Engineer: The target is glutaminase from Agrococcus: MSDDAVDGVRAAIADAVRRLAAAGAREEWLGEVVVPRRVLGVGRPPRIDRRGTVWRVGTLLIARDGAVHATGTTTRVTDPGRPQGLTASVELRRAERAAALAGGFALGEVVNHGTAPIAIDASLVDAPADAVLAIRDGVAWVRWGRTPAERTRLDAYLADQLDLLEHPPQGA

The starting design is a 66-residue minibinder: MTEREKMDKTKRELEALWAAARSHFDDAFGGPDSSVEQREAAKDNEARAFHILKQQYEAIREYDAQ

Predicted complex (target, then binder):
Amino acid sequence: MSDDAVDGVRAAIADAVRRLAAAGAREEWLGEVVVPRRVLGVGRPPRIDRRGTVWRVGTLLIARDGAVHATGTTTRVTDPGRPQGLTASVELRRAERAAALAGGFALGEVVNHGTAPIAIDASLVDAPADAVLAIRDGVAWVRWGRTPAERTRLDAYLADQLDLLEHPPQGA
Amino acid sequence: MTEREKMDKTKRELEALWAAARSHFDDAFGGPDSSVEQREAAKDNEARAFHILKQQYEAIREYDAQ
Repeated sequence: MSDDAVDGVRAAIADAVRRLAAAGAREEWLGEVVVPRRVLGVGRPPRIDRRGTVWRVGTLLIARDGAVHATGTTTRVTDPGRPQGLTASVELRRAERAAALAGGFALGEVVNHGTAPIAIDASLVDAPADAVLAIRDGVAWVRWGRTPAERTRLDAYLADQLDLLEHPPQGA
Repeated sequence: MTEREKMDKTKRELEALWAAARSHFDDAFGGPDSSVEQREAAKDNEARAFHILKQQYEAIREYDAQ
């Protein structure tokens, strides 16, 4: 029973990879924030290390090898400029851009970081109520929104998401 | 314009809104004053835009199945 649902998820992900690769769908970077060791008691700024590419399929990130992640922060790499000392959130956004540049990402690239891997196995049956991907009563569900109630069937979600990503409006 | 043609027009408008939301990540609010809430709202805007678009896809499929 649960093995059949897990196999169904694996098959759906494999199909998504095949379709997105064949369509040449736009990929985004996957990155990991690394905080370098302190030097002479001074902390060094973080960088975002390149970990490959993914297709961003709603709340899911899907790699070419079939690895799946829950979305995190998506940062477009722009010139961070000088610190302006305005708010913590403004300085955080500037620091994220600076970390992406420090990791060697080019201006204009999109980097996904602060993501979480999703194991596609029997643990999906025990996923917490707020998990992005879960199996309940033999059916795979994806959370499309903020709350646990904002869920839909994975198969229906992927069908519409993949069609849209294969034929994006105006190059999206 | 027929009802079916109006449904297509609405679909295309919702697709454009989704594409705009998708391309406006944390810099959709662009200014130096973006808050954590505004960055989360950008993610929500894309998610909500897709949800509404999916409802339009479903409505069209129901119409065509009559």

Where do they meet?

Analyst: Two binder helices cover a hydrophobic target patch around L164 and P169, along with charged target residues including R56, R76, R93, R146 and D160. All structures and outcomes here are computed, not measured. Each mutant is compared with the parent, the best design so far.

Engineer: Binder D27, in helix 1, has no stable target contact. Is binding preserved, improved or reduced following D27K?

Analyst: Greatly reduced, in the prediction. No reliable complex emerges. Reversing the charge may be costly beside so many target arginines.

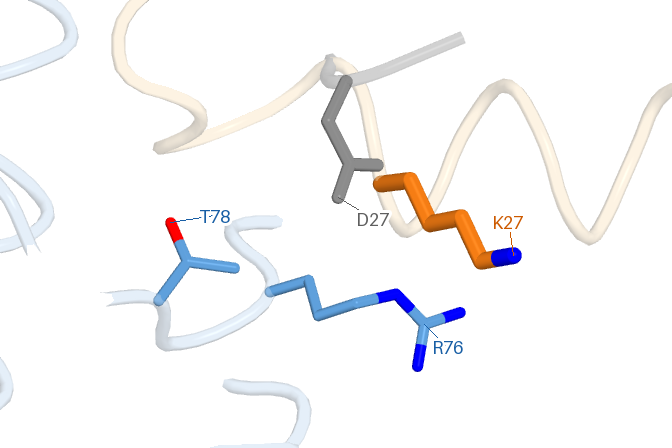
D27K is laid onto the parent's pose near target R76 and T78, with the old side chain gray, the new orange and target residues blue. Dashes in these pictures mark polar contacts in a single prediction; the description keeps to bonds found in a majority of the models.

Engineer: Binder F25, in helix 1, rests against target R76. How would F25M change engagement?

Analyst: It sharply weakens predicted engagement, leaving the binder's placement uncertain. Flexible methionine may be a poor substitute for a flat ring here.

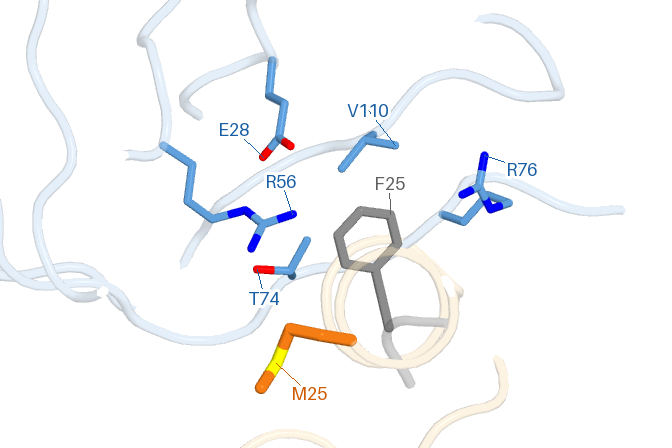
F25M is laid onto the parent's pose beside target E28, R56, T74, R76 and V110.

Engineer: Binder D44, in helix 2, forms a salt bridge with target R146. Tell me whether D44I affects binding.

Analyst: It seems to: modelled binding is far weaker, with no dependable pose. Isoleucine cannot pair with arginine's charge, which probably explains the loss.

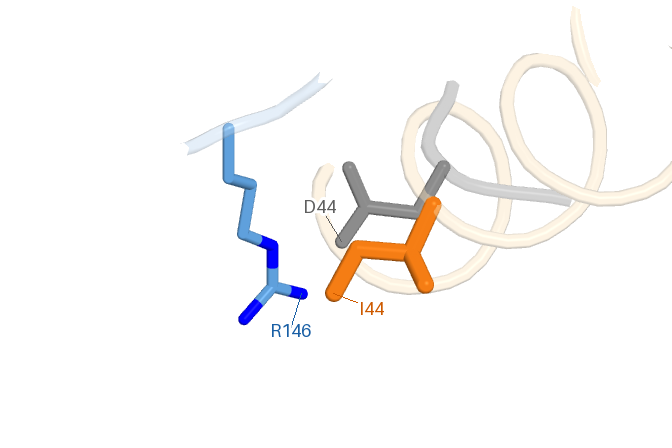
D44I is overlaid on the parent's pose beside target R146.

Engineer: Binder W18 touches target L164, L165 and P169, binder F25 meets target R76, and binder F50 lies against target Y157, D160, Q161 and L164. Does W18F/F25Y/F50G reduce the hold?

Analyst: Yes, the predicted hold drops steeply, and no convincing complex forms. Glycine removes a broadly packed ring and can destabilize helix 2, but no single replacement can be blamed.

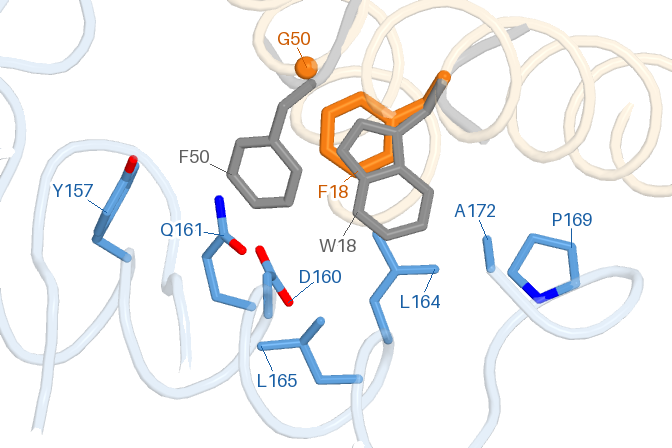
F50G and W18F are overlaid on the parent's pose near target Y157, D160, Q161, L164, L165 and P169.

Engineer: Binder D26, in helix 1, lacks a consistent partner. Classify D26Y as affinity-enhancing, affinity-reducing or neutral.

Analyst: Affinity-enhancing, as computed. The tyrosine lies against target R26, E28 and V110 and hydrogen-bonds to E28, probably anchoring a surface aspartate cannot reach. Binder F29 gains contact with target T74, while binder R22 leaves target R56. This mutant becomes the parent.

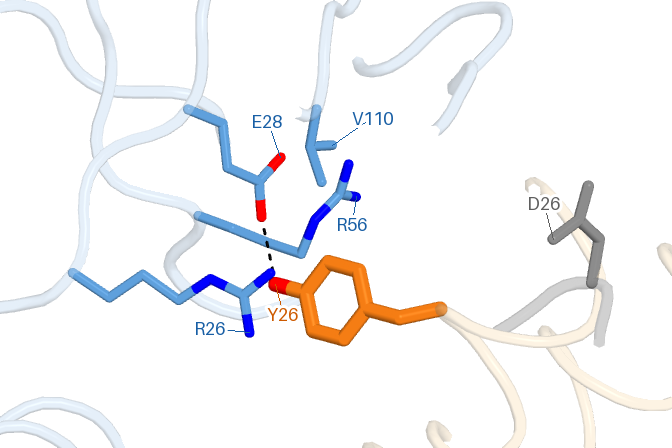
D26Y appears with target R26, E28, R56 and V110, the old binder laid onto the new pose.

Engineer: Binder F29, late in helix 1, now touches target T74. Is binding preserved, improved or reduced following F29S?

Analyst: Greatly improved, by prediction. Serine still touches T74, while its backbone hydrogen-bonds to target R93 and the backbone of target R76. The smaller side chain may let the main chain settle closer. F29S is carried forward.

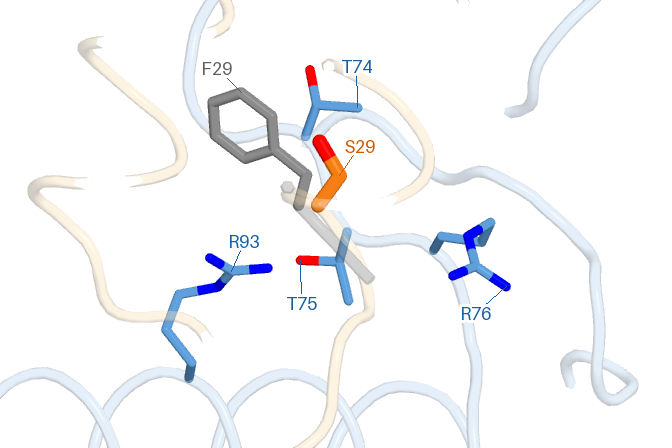
F29S is shown with target T74, T75, R76 and R93.

Engineer: Binder Y26 contacts target R26, E28, R76 and V110. In helix 2, binder V36 meets target S89 and R93, and binder H51 meets target W144. How would Y26A/V36S/H51Q change engagement?

Analyst: It weakens modelled engagement severely, leaving no trustworthy pose. Lost packing at three patches is a plausible cause, though their shares cannot be separated.

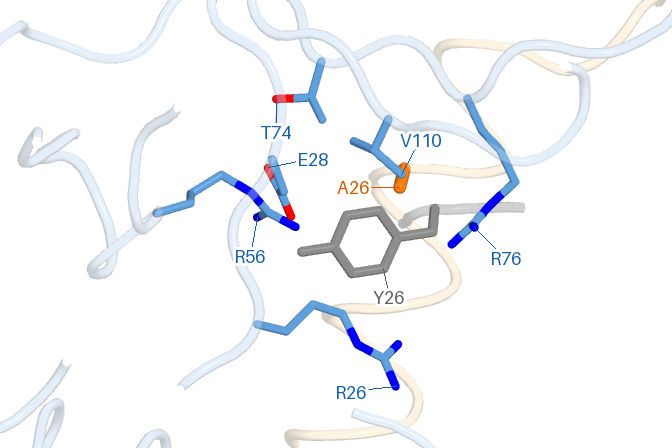
Y26A is shown with target R26, E28, R56, T74, R76 and V110.

Engineer: Binder E37, early in helix 2, hydrogen-bonds to target S89. Tell me whether E37D affects binding.

Analyst: It doesn't appear to, in the predictions. The shorter aspartate only grazes S89, suggesting that bond contributes little. The parent stays.

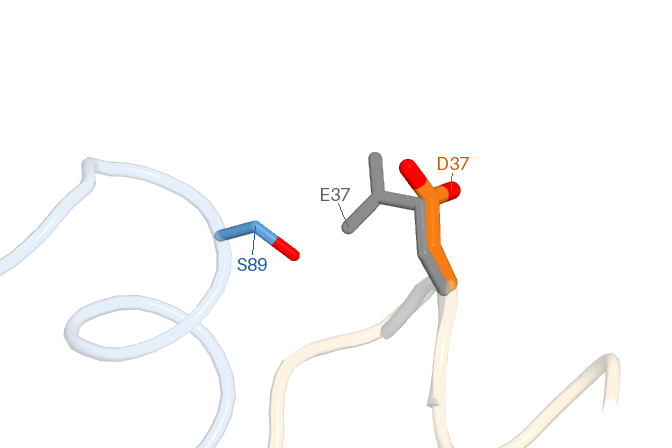
E37D is shown beside target S89.

Engineer: Along helix 2, binder R39 bonds to target E96 and the T74 backbone but presses against the like-charged R93. Binder R48 brushes target W144, and binder K54 touches target A156 and pairs with D160. Does R39V/R48D/K54H reduce the hold?

Analyst: No, the predicted hold becomes firmer. V39 rests on target R93, and H54 hydrogen-bonds to target T152 and D160 while still touching A156. D48 sits near target E150, a potentially unfavorable pairing. Relieved repulsion at R93 or the new hydrogen bonds may help, but neither is isolated. All three replacements enter the parent.

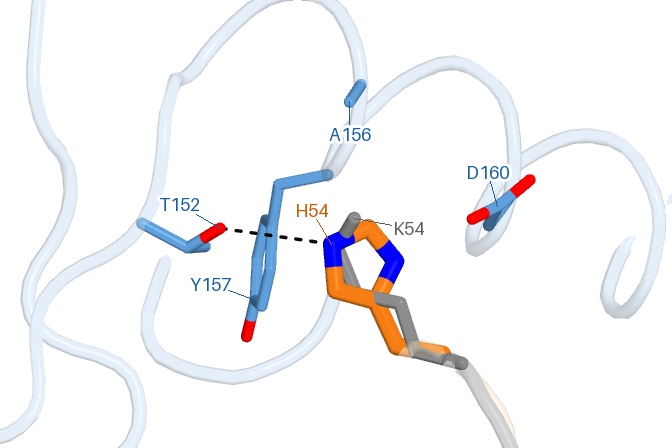
K54H is shown with target T152, A156, Y157 and D160.

Engineer: Binder A19, in helix 1, touches target P169 and A172. Classify A19L as affinity-enhancing, affinity-reducing or neutral.

Analyst: Neutral, as modelled. Leucine keeps only the P169 contact, so its bulk apparently finds no pocket to fill. Alanine stays.

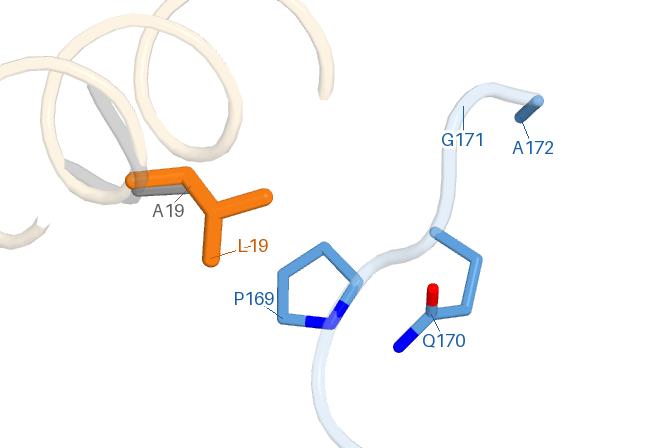
A19L is shown with target P169, Q170, G171 and A172.

Engineer: Binder F25 now lies against target R56 and T74. Is binding preserved, improved or reduced following F25H?

Analyst: Preserved, by prediction. Histidine hydrogen-bonds to T74. Given methionine's result, a flat ring may be what matters, although the parents differ. Phenylalanine stays.

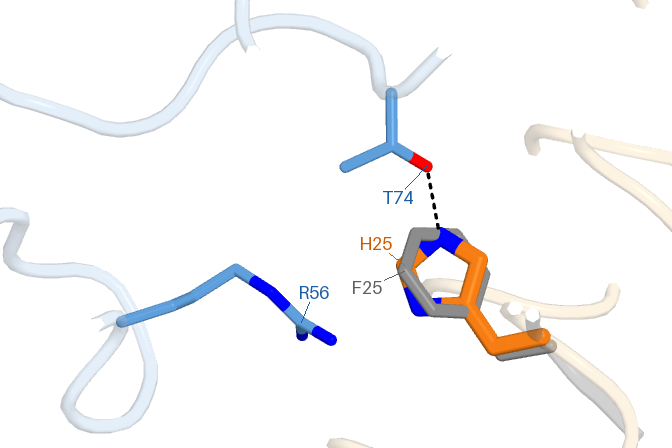
F25H is shown with target R56 and T74.

Engineer: Binder R22, in helix 1, is again near the positive target R56. How would R22Q change engagement?

Analyst: It leaves computed engagement about the same. Glutamine finds no lasting partner, and binder E46 loses its salt bridge to R56, perhaps offsetting any relief from repulsion. The parent is unchanged.

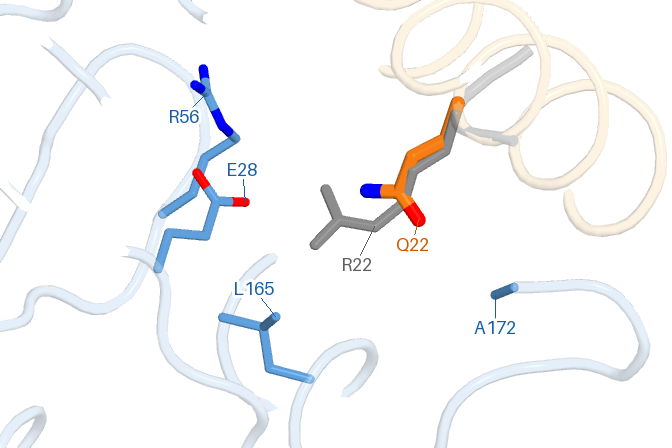
R22Q is shown with target E28, R56, L165 and A172.

Engineer: Tell me whether R22E, reversing that same charge near target R56, affects binding.

Analyst: It doesn't appear to change predicted binding. Glutamate forms a salt bridge with target R26, but binder E46 again loses its own, possibly an even trade. R22 stays.

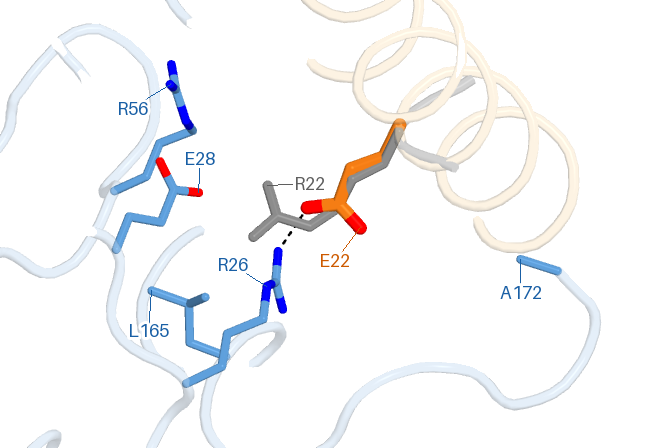
R22E is shown with target R26, E28, R56, L165 and A172.

Engineer: Binder W18, in helix 1, now covers target L164, P169 and A172. Does W18F alone reduce the hold?

Analyst: No, the modelled hold is essentially unaffected. Phenylalanine retains only L164, which may suffice. That points toward the other replacements in W18F/F25Y/F50G, though that mutant has a different parent. Tryptophan stays.

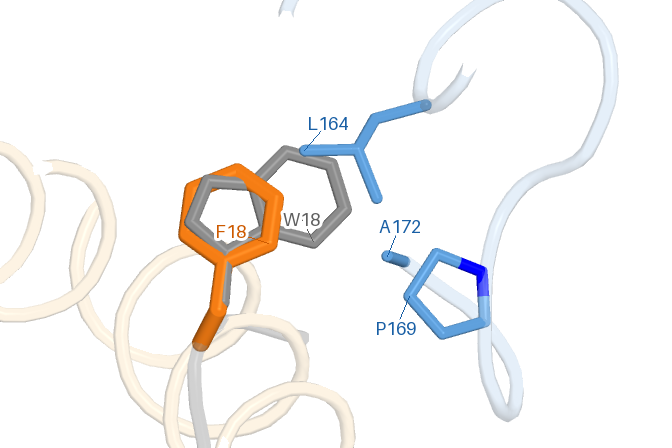
W18F is shown with target L164, P169 and A172.

Engineer: Binder P32, in the connecting loop, skims target V90 and R97. How would you classify P32A?

Analyst: Neutral for predicted affinity. Alanine's backbone hydrogen-bonds to R97, and the contacts don't explain why that brings no gain. Proline stays.

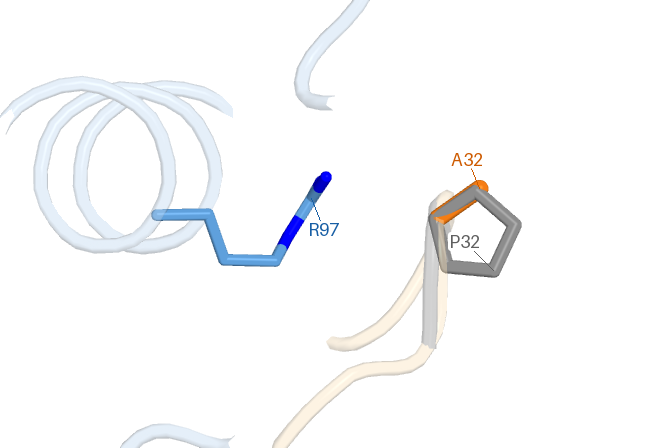
P32A is shown beside target R97.

Engineer: Binder H54 hydrogen-bonds to target T152 and D160 and touches A156. Is binding preserved, improved or reduced following H54R?

Analyst: Preserved, as computed. Arginine keeps those partners, forms a salt bridge with D160 and reaches target Y157, while binder H51 loses a hydrogen bond to target W144. Either donor seems to suit the position, and histidine stays.

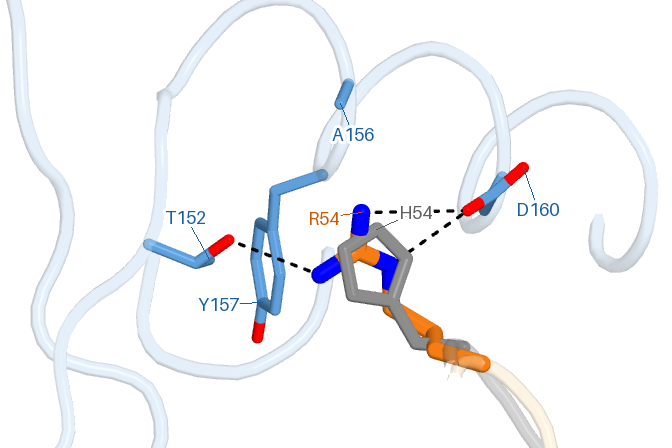
H54R is shown with target T152, A156, Y157 and D160.

Engineer: Which design is best overall?

Analyst: D26Y/F29S/R39V/R48D/K54H, predicted to bind far better than the start: MTEREKMDKTKRELEALWAAARSHFYDASGGPDSSVEQVEAAKDNEADAFHILHQQYEAIREYDAQ

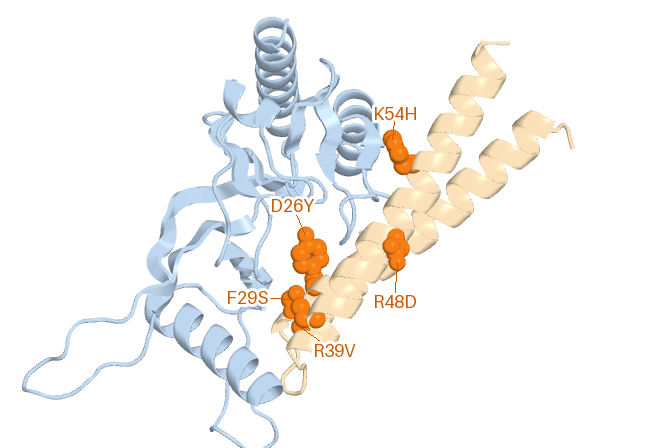
The final complex shows the target in pale blue and the binder in pale orange, with side chains that differ from the start as orange spheres.

Engineer: What does this target want from a binder?

Analyst: The predictions most clearly favor tyrosine at binder position 26, against target R26, E28 and V110, and a small serine at binder position 29, with backbone bonds to target R76 and R93. They also favor a ring at binder position 25 and aspartates at 27 and 44, the latter facing target R146.

With less certainty, since they change in groups, the favored binder residues include V36 and V39 against target R93, F50 against target Y157 and L164, H51 against target W144, and a hydrogen-bond donor at 54 facing target T152 and D160. Binder positions 18, 19, 22, 32 and 37 tolerate the replacements tried, without predicted gain.

The predictions argue against lysine at binder position 27, methionine at 25, isoleucine at 44, and trimming several packed side chains at once.